The antibody Fv studied here covers a surface of ThiS, a sulfur carrier protein from Bacillales, where hydrophobic strand residues are bordered by charged side chains and lead out into a glycine-rich tail. Every structure and binding outcome described is computed, and none has been measured.

The target sequence: MVVVLNGKKVELADDVQNVRALLASYQLQEKIVVVEQNGEIIDRSRYEEAPIMDGDRIEIVHFVGGG

The starting design: VH: QVQLVQSGAEVKKPGSSVKVSCKASGGSYRIYFMHWVRQAPGQGLEYLGYILVVLGKTNYNEKFKGRVTITADKSTSTAYMELSSLRSEDTAVYYCARGVYRLPFEPDLYWGQGTMVTVSS VL: DVVMTQSPLSLPVTLGQPASISCRSSQSVVDSDGDTYLYWFQQRPGQSPRRLIYKASNRDSGVPDRFSGSGSGTDFTLKISRVEAEDVGVYYCMQALQAPWTFGQGTKLEIK

A model of the two together, with the target as the first chain:
Amino acid sequence: MVVVLNGKKVELADDVQNVRALLASYQLQEKIVVVEQNGEIIDRSRYEEAPIMDGDRIEIVHFVGGG
Amino acid sequence: QVQLVQSGAEVKKPGSSVKVSCKASGGSYRIYFMHWVRQAPGQGLEYLGYILVVLGKTNYNEKFKGRVTITADKSTSTAYMELSSLRSEDTAVYYCARGVYRLPFEPDLYWGQGTMVTVSS
Amino acid sequence: DVVMTQSPLSLPVTLGQPASISCRSSQSVVDSDGDTYLYWFQQRPGQSPRRLIYKASNRDSGVPDRFSGSGSGTDFTLKISRVEAEDVGVYYCMQALQAPWTFGQGTKLEIK
Repeated sequence: MVVVLNGKKVELADDVQNVRALLASYQLQEKIVVVEQNGEIIDRSRYEEAPIMDGDRIEIVHFVGGG
Repeated sequence: QVQLVQSGAEVKKPGSSVKVSCKASGGSYRIYFMHWVRQAPGQGLEYLGYILVVLGKTNYNEKFKGRVTITADKSTSTAYMELSSLRSEDTAVYYCARGVYRLPFEPDLYWGQGTMVTVSS
Repeated sequence: DVVMTQSPLSLPVTLGQPASISCRSSQSVVDSDGDTYLYWFQQRPGQSPRRLIYKASNRDSGVPDRFSGSGSGTDFTLKISRVEAEDVGVYYCMQALQAPWTFGQGTKLEIK
């Protein structure tokens, strides 16, 4: 499937089906991040419940400075 | 691209407070951290803290013992840093910096032009 | 806090010659994923800081290839292969592994 990730079209593997899987594919599962999907901030408790759909607009921002 | 414009220079008396603004314009991303850094004349850079603008979440350098407060107004794309109980050693140029660090698209860190704050009796 | 120590603090260089700046951290600035949170900034006289190098060795967009960063763990180096007149300024290393961000003391590069 194809999504717009941080303003760029990206083809995702078919097994990237939710926000948690997306973060893991970029090795961000253990980092401080903010995820916005189609204009909605996705809280960490919802990462496995937030499906990724073809054409989704996703923003992922992580903090520089690990803390 | 992204521009950060800070409020003008200020002269303050010891014991008072200063509030510096930093207005962001340009750029396509609304989720970012706004950081605050200062530089005393002839000295190096010192970190004050950040705000995650979309959520209002802050983190402060404990060195300032609660004298620093960072806020933001999403409707005006403006962040604020307030430093209270001013001392002469707080005389510095205060910078805001906006960072967006995203794999694989880590962009440049953008700095404001700086705001000179002079604390003198 | 992570202490960042730069050397030298003053660096007079002849135009066209190489320059090298060292930065050491009091503890590792590498996270559990192997990412290195070490950054280099240039501050020209009267200007805001400009990021040159992110994550130890990656040049920012628009930074000339005569600038390079290297190192790992606690020991890092910024090199300028051939110094030009516009390179005059103060260079800072910074760690961003943990808050607060901490900076080296700065290295003032001058043309002699």

Numbering runs sequentially along each chain. Antibody residues are labelled heavy-chain or light-chain, and the partners they contact belong to ThiS.

We begin with valine in place of heavy-chain His35, which rests on target Phe63. Arginine also replaces light-chain Asp31, which pairs with Lys31, and methionine replaces light-chain Trp101, which grazes Val64 and Gly65. The set is predicted to be neutral and is not kept. The valine makes no lasting contact, the methionine stays peripheral, and the arginine hydrogen-bonds to the Glu30 backbone, perhaps offsetting the lost salt bridge.

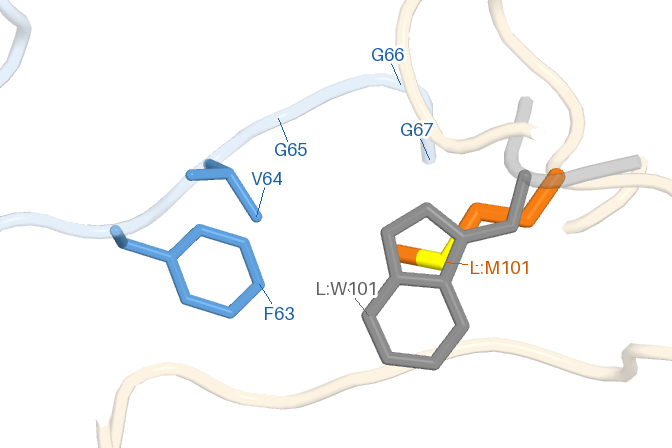
Methionine in place of light-chain Trp101 near target Phe63 through Gly67, with the old side chain gray, the new one orange and the target blue. Throughout, dashed lines are the polar contacts of just the one model drawn; some don't hold up in repeat predictions, and the text doesn't count them.

Next comes leucine in place of heavy-chain Pro104, a CDR-H3 residue that only brushes target Tyr26. This is a predicted gain, and it becomes the working design. The leucine lies against Leu5, Lys8 and Tyr26, while heavy-chain Leu103 picks up Tyr26 and Ile60, including a backbone hydrogen bond to the latter. Leucine probably fills this hydrophobic patch better, and removing proline may let the loop settle against the strand.

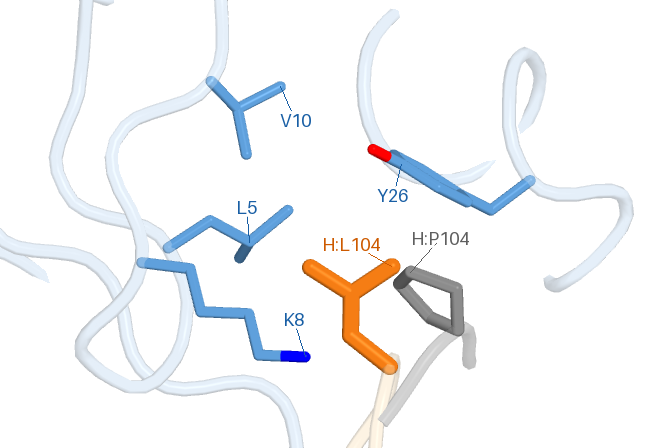
Leucine in place of heavy-chain Pro104, with target Leu5, Lys8, Val10 and Tyr26.

Glutamate in place of light-chain Asp31 lengthens an acid paired with target Lys31. The swap is predicted to be harmless, and the working design stands. The salt bridge persists, presumably because the flexible lysine accommodates either length.

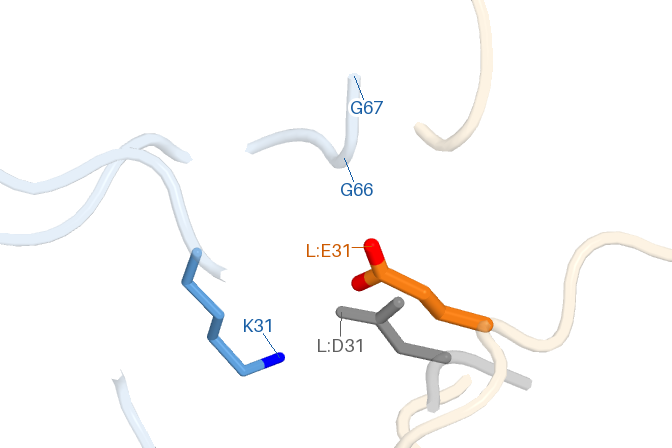
Glutamate in place of light-chain Asp31, with target Lys31, Gly66 and Gly67.

The following step puts glutamate in place of heavy-chain Tyr101, which contacts target His62, and valine and glycine in place of heavy-chain Leu103 and Leu104, on the Tyr26 patch. Alanine replaces light-chain Asp33, another partner of Lys31. Predicted affinity hardly moves, and nothing is kept. The glutamate holds His62 and the valine holds Tyr26 and Ile60, but glycine and alanine give up most contact. A salt bridge from light-chain Asp35 to Lys31 may compensate, though the contacts do not explain why losing the leucine at 104 costs so little.

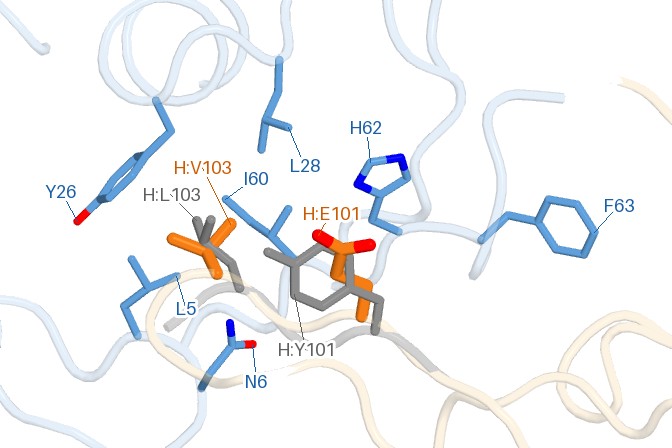
Valine and glutamate in place of heavy-chain Leu103 and Tyr101, near target Tyr26, Ile60 and His62.

In the heavy chain, threonine now replaces Ile31, which touches target Val34, Glu36 and Val61; aspartate replaces Gly99, which has no steady partner; and glutamate replaces Arg102, which binds Asn6 and Glu59. Asparagine replaces light-chain Tyr37, a contact for Lys31 and Gly65. The result is a large predicted loss, with no reliable placement of the antibody. Charge repulsion from Glu59 is one plausible contributor.

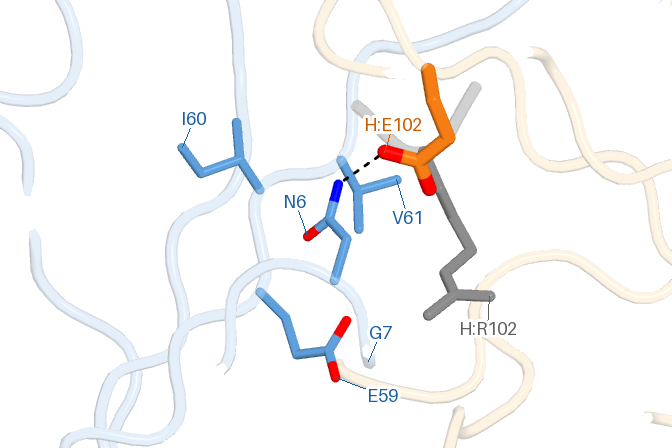
Glutamate in place of heavy-chain Arg102, near target Asn6 and Glu59.

Glutamate in place of heavy-chain Tyr101, which packs against target His62 and bonds to its backbone, is then tried alone. It is predicted to be neutral and is set aside. Both contacts survive and Val64 is added, suggesting that much of this position's grip comes through its main chain.

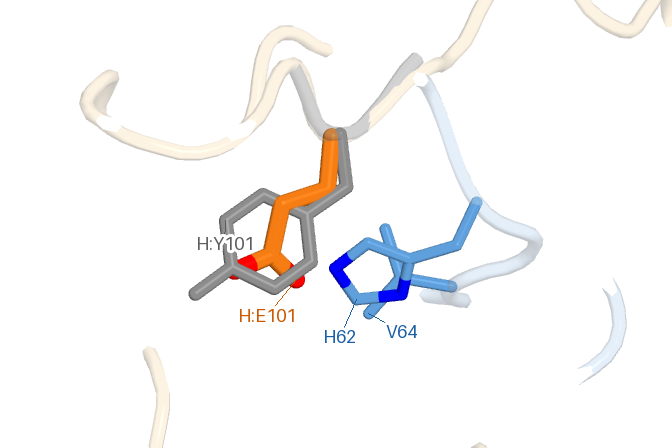
Glutamate in place of heavy-chain Tyr101, with target His62 and Val64.

Another step combines tryptophan in place of heavy-chain Leu52, which touches target Val34, glutamate in place of heavy-chain Arg102, the Glu59 partner, and phenylalanine in place of light-chain Tyr39, which touches Val64. This is expected to reduce affinity sharply. The complex cannot be modelled with confidence, and the repeated charge reversal is suspect, though the bulky tryptophan could also be responsible.

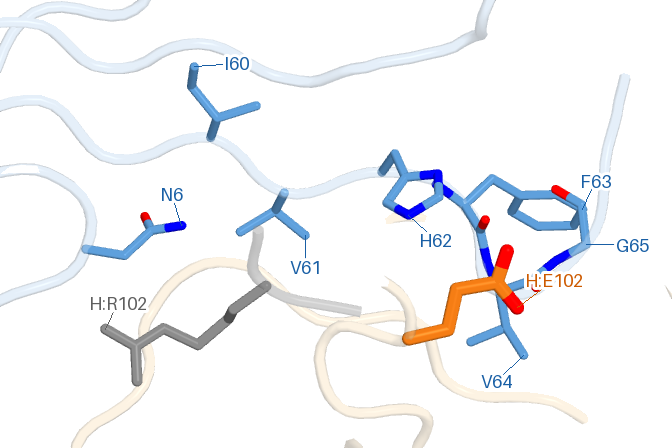
Glutamate in place of heavy-chain Arg102, overlaid on the earlier design's pose, with target Asn6 and Ile60 through Gly65.

Leucine then replaces heavy-chain Arg30, which pairs with target Glu36, while tryptophan replaces light-chain Tyr37, on Lys31 and Gly65, and valine replaces light-chain Trp101, on Val64. Together they are predicted to be harmful. No dependable pose emerges, so a lost salt bridge or a poorer fit around the tail is only a guess.

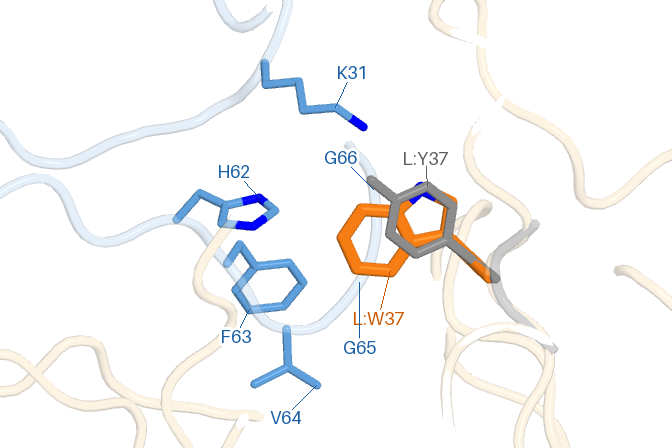
Tryptophan in place of light-chain Tyr37, overlaid on the earlier design's pose, with target Lys31 and His62 through Gly66.

Within heavy-chain CDR-H3, threonine replaces the noncontacting Gly99, aspartate replaces Tyr101 beside target His62, and leucine replaces Phe105, which lies on Asn6 and Lys8. The trio is predicted to be beneficial and joins the working design. The aspartate adds a hydrogen bond to His62, the leucine retains Lys8, and the threonine finds no partner. Heavy-chain Arg30 also reaches the Gly39 backbone. A short carboxylate may suit the histidine, but the credit cannot be divided.

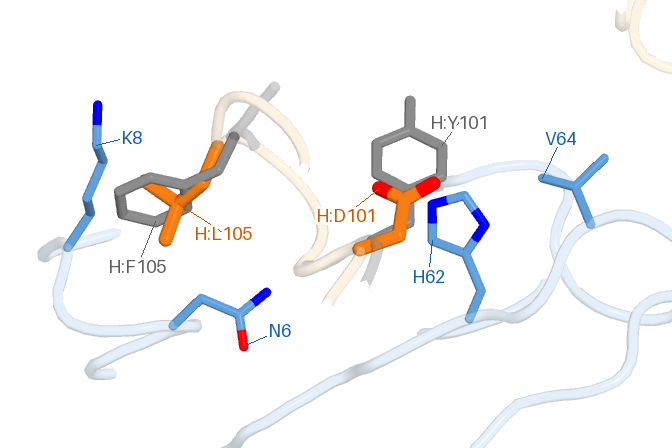
Aspartate and leucine in place of heavy-chain Tyr101 and Phe105, with target Asn6, Lys8, His62 and Val64.

The heavy chain next receives threonine in place of Tyr50, which touches target Phe63, and isoleucine and threonine in place of Val54 and Lys57, neither now in steady contact. Valine replaces heavy-chain Leu103, on Tyr26, Leu28 and Ile60. This is expected to enhance affinity, and all four are carried forward. The isoleucine reaches Ile41, and heavy-chain Thr50 and Asn59 share Phe63. The valine gives up Leu28 but keeps its backbone bonds, and light-chain Tyr37 gains His62. Broader CDR-H2 packing may be the reason.

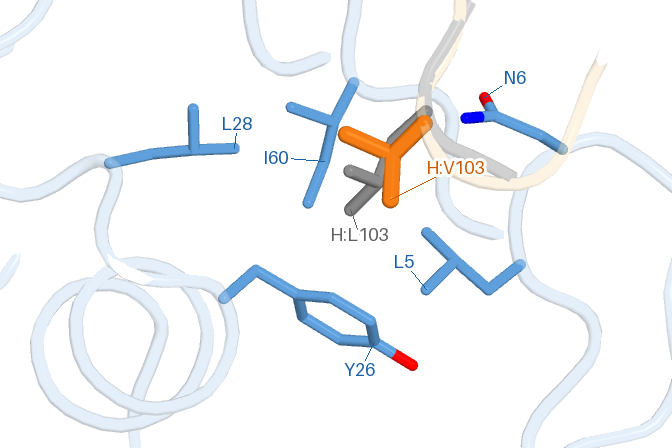
Valine in place of heavy-chain Leu103, with target Leu5, Asn6, Tyr26, Leu28 and Ile60.

Glutamine goes in place of light-chain Tyr37, which now lies against target His62 and Val64. This lone swap is predicted to be strongly deleterious. The glutamine holds nothing steadily, the antibody shifts, and heavy-chain Thr50 and Asn59 leave Phe63. The aromatic ring seems to brace the wider interface.

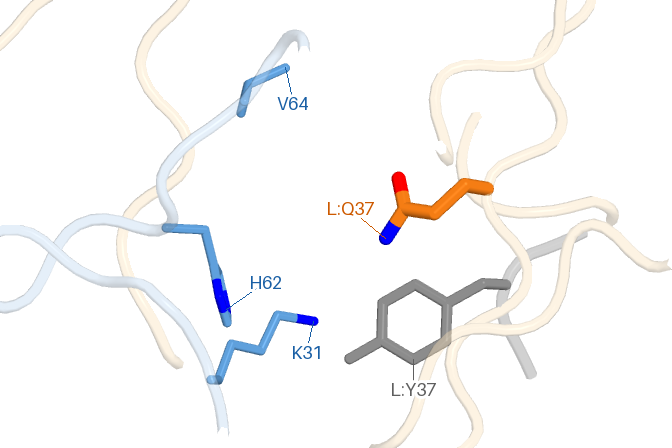
Glutamine in place of light-chain Tyr37, with target Lys31, His62 and Val64.

In the next step, asparagine replaces heavy-chain Ile31, on target Val34, Glu36 and Val61; tryptophan replaces heavy-chain Asn59, on Phe63; and phenylalanine replaces heavy-chain Leu104, on Leu5 and Tyr26. Tryptophan also replaces light-chain Asp31, the Lys31 partner. A large predicted loss follows. The new residues keep most of the packing, but the salt bridge goes, and heavy-chain Val103 and Leu105 leave Tyr26 and Lys8. Added bulk may displace neighbours, and asparagine probably suits the target's valines poorly.

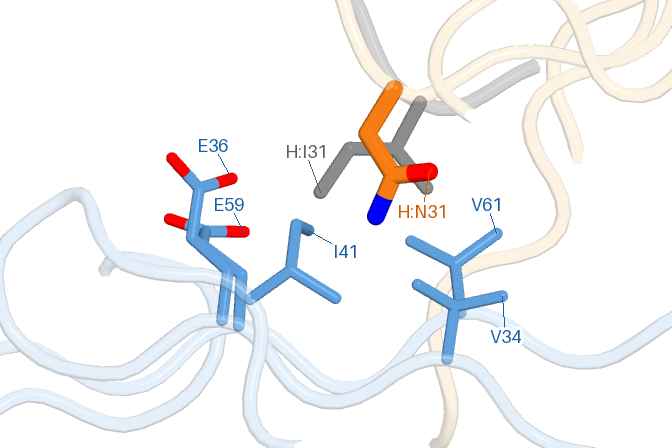
Asparagine in place of heavy-chain Ile31, near target Val34, Glu36 and Val61.

Leucine in place of heavy-chain Phe33, which spans target Val61 and Phe63, comes with serine and asparagine in place of light-chain Gln98 and Ala99, which respectively skim Gly65 and bond to its backbone. These are predicted to be very harmful. The leucine reaches only Phe63, and both light-chain positions disengage, likely loosening strand and tail together.

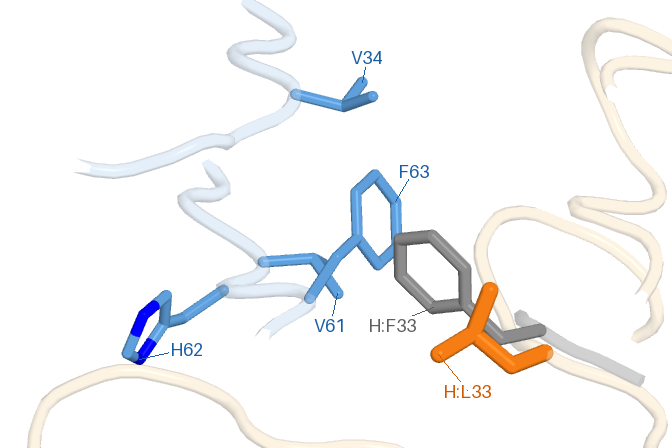
Leucine in place of heavy-chain Phe33, with target Val34, Val61, His62 and Phe63.

Alanine now replaces heavy-chain Tyr29, which bonds to target Glu59 and covers Val61. Tyrosine replaces heavy-chain Thr50, on Phe63; glutamate replaces heavy-chain Asp101, on His62 and Val64; and isoleucine replaces light-chain Leu97, at the tail's fringe. The outcome is a predicted loss. The alanine loses its partners while the others roughly keep theirs, which makes the missing ring a candidate cause, although heavy-chain Asn59 and light-chain Tyr37 also shed contacts.

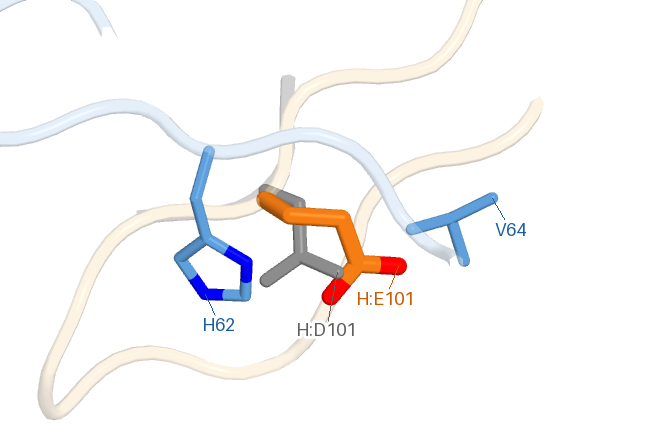
Glutamate in place of heavy-chain Asp101, with target His62 and Val64.

Back in heavy-chain CDR-H3, phenylalanine replaces Val100, which just reaches target Val61; histidine replaces Val103, on Asn6, Tyr26 and Ile60; and asparagine replaces Leu105, on Lys8. Serine replaces light-chain Ala99, bonded to Gly65. The swaps are expected to reduce affinity greatly. There is no trustworthy pose to inspect, but larger or more polar groups may fit this closely packed loop badly.

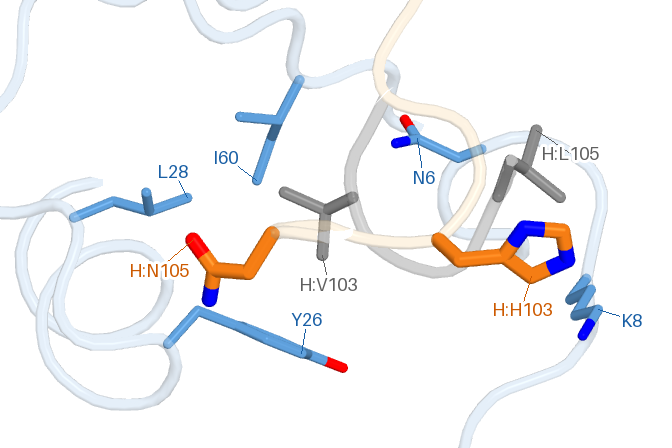
Histidine and asparagine in place of heavy-chain Val103 and Leu105, near target Lys8, Tyr26 and Ile60.

Leucine is then put in place of heavy-chain Val100, near target Val61. In the light chain, asparagine replaces Asp33, paired with Lys31; isoleucine replaces Tyr37, on His62 and Val64; and asparagine replaces Ala96, bonded to Gly65. The predicted loss is large. Leucine does engage Val61, but the salt bridge and backbone bond vanish and the isoleucine lacks a partner. Phe63 loses the same contacts as with the earlier glutamine, again implicating removal of the tyrosine.

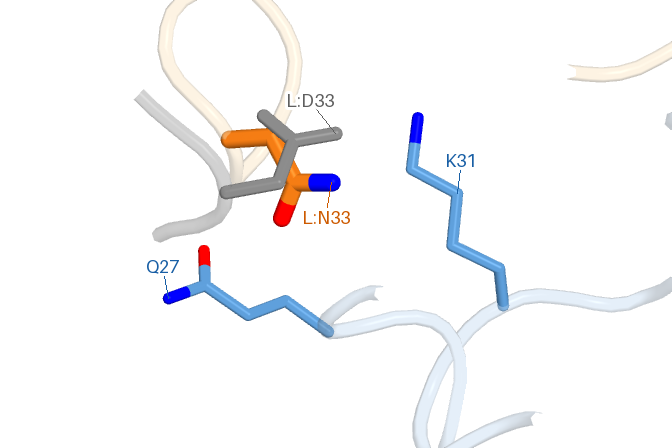
Asparagine in place of light-chain Asp33, with target Gln27 and Lys31.

Glycine in place of heavy-chain Arg102, on target Asn6 and Glu59, accompanies proline in place of heavy-chain Leu104, on Leu5 and Tyr26, and valine in place of light-chain Ala96, bonded to Gly65. This is predicted to be severely deleterious. Proline and valine retain those contacts, whereas glycine forfeits the salt bridge and CDR-H1 rearranges its hold on Glu59. The missing arginine probably matters, though proline also reverses an earlier gain.

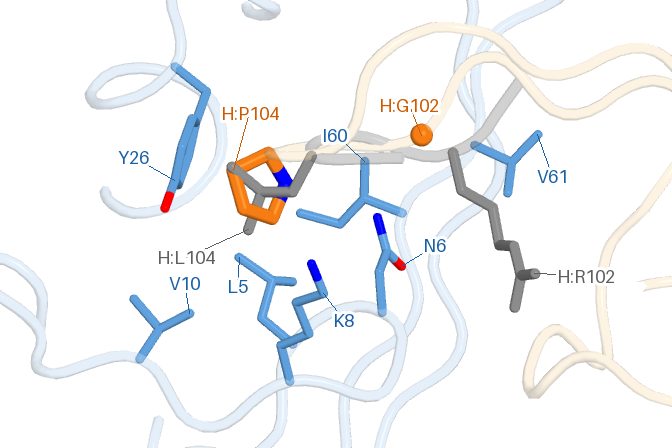
Proline and glycine in place of heavy-chain Leu104 and Arg102, near target Leu5, Asn6, Tyr26 and Ile60.

Tyrosine returns in place of heavy-chain Asp101, on target His62 and Val64, with glycine in place of heavy-chain Leu105, on Lys8, and asparagine in place of light-chain Gln98, near Gly65. This step brings a steep predicted loss. The tyrosine keeps the backbone bond, but the other two have no stable contact, and heavy-chain Tyr29 releases Glu59 and Val61. Glycine may leave the loop too mobile, though no swap is isolated.

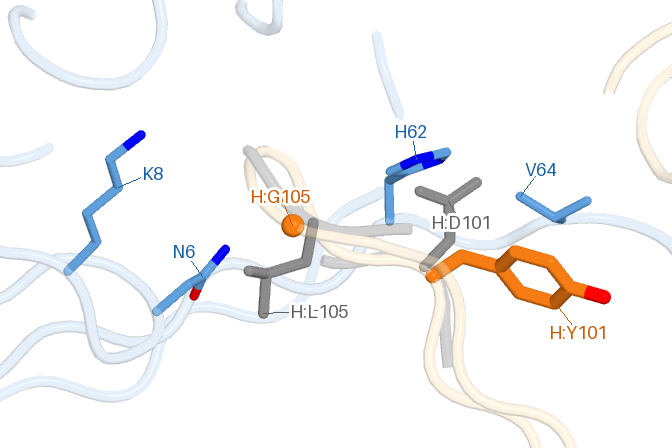
Tyrosine and glycine in place of heavy-chain Asp101 and Leu105, with target Asn6, Lys8, His62 and Val64.

The best design therefore carries heavy-chain Thr50, Ile54, Thr57, Thr99, Asp101, Val103, Leu104 and Leu105, with the light chain unchanged. It represents a large predicted gain over the start, and its interface is modelled with moderate confidence.

Its sequence: VH: QVQLVQSGAEVKKPGSSVKVSCKASGGSYRIYFMHWVRQAPGQGLEYLGTILVILGTTNYNEKFKGRVTITADKSTSTAYMELSSLRSEDTAVYYCARTVDRVLLEPDLYWGQGTMVTVSS VL: DVVMTQSPLSLPVTLGQPASISCRSSQSVVDSDGDTYLYWFQQRPGQSPRRLIYKASNRDSGVPDRFSGSGSGTDFTLKISRVEAEDVGVYYCMQALQAPWTFGQGTKLEIK

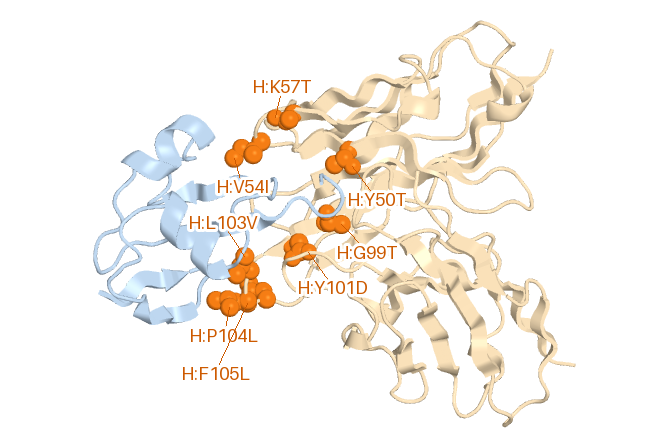
The whole final complex, with ThiS pale blue, the antibody pale orange and side chains that differ from the start as orange spheres.

The predictions favor a binder that hydrogen-bonds to the target backbone at Ile60, His62 and Gly65 and surrounds those bonds with modest hydrophobic packing. In the heavy chain, that means aliphatic residues at 103 and 104 for the Tyr26 patch, leucine at 104 being the only gain traced to one swap. It also means arginine at 102 facing Glu59 and a hydrophobic group at 105 along Lys8. Position 101 accepts several side chains, with aspartate in the best combination. Heavy-chain Tyr29, Ile31, Phe33 and Ile54 cover the surface formed by target Val34, Ile41, Val61 and Phe63.

In the light chain, the models favor tyrosine at 37 most clearly, along with small residues at 96 and 99 beside the tail. Acids near target Lys31 appear individually replaceable. The predictions argue against removing that tyrosine and, on the weaker evidence of combined swaps, against losing the positive charge at heavy-chain 102, trimming the CDR-H1 aromatics or crowding CDR-H3 with new bulky groups.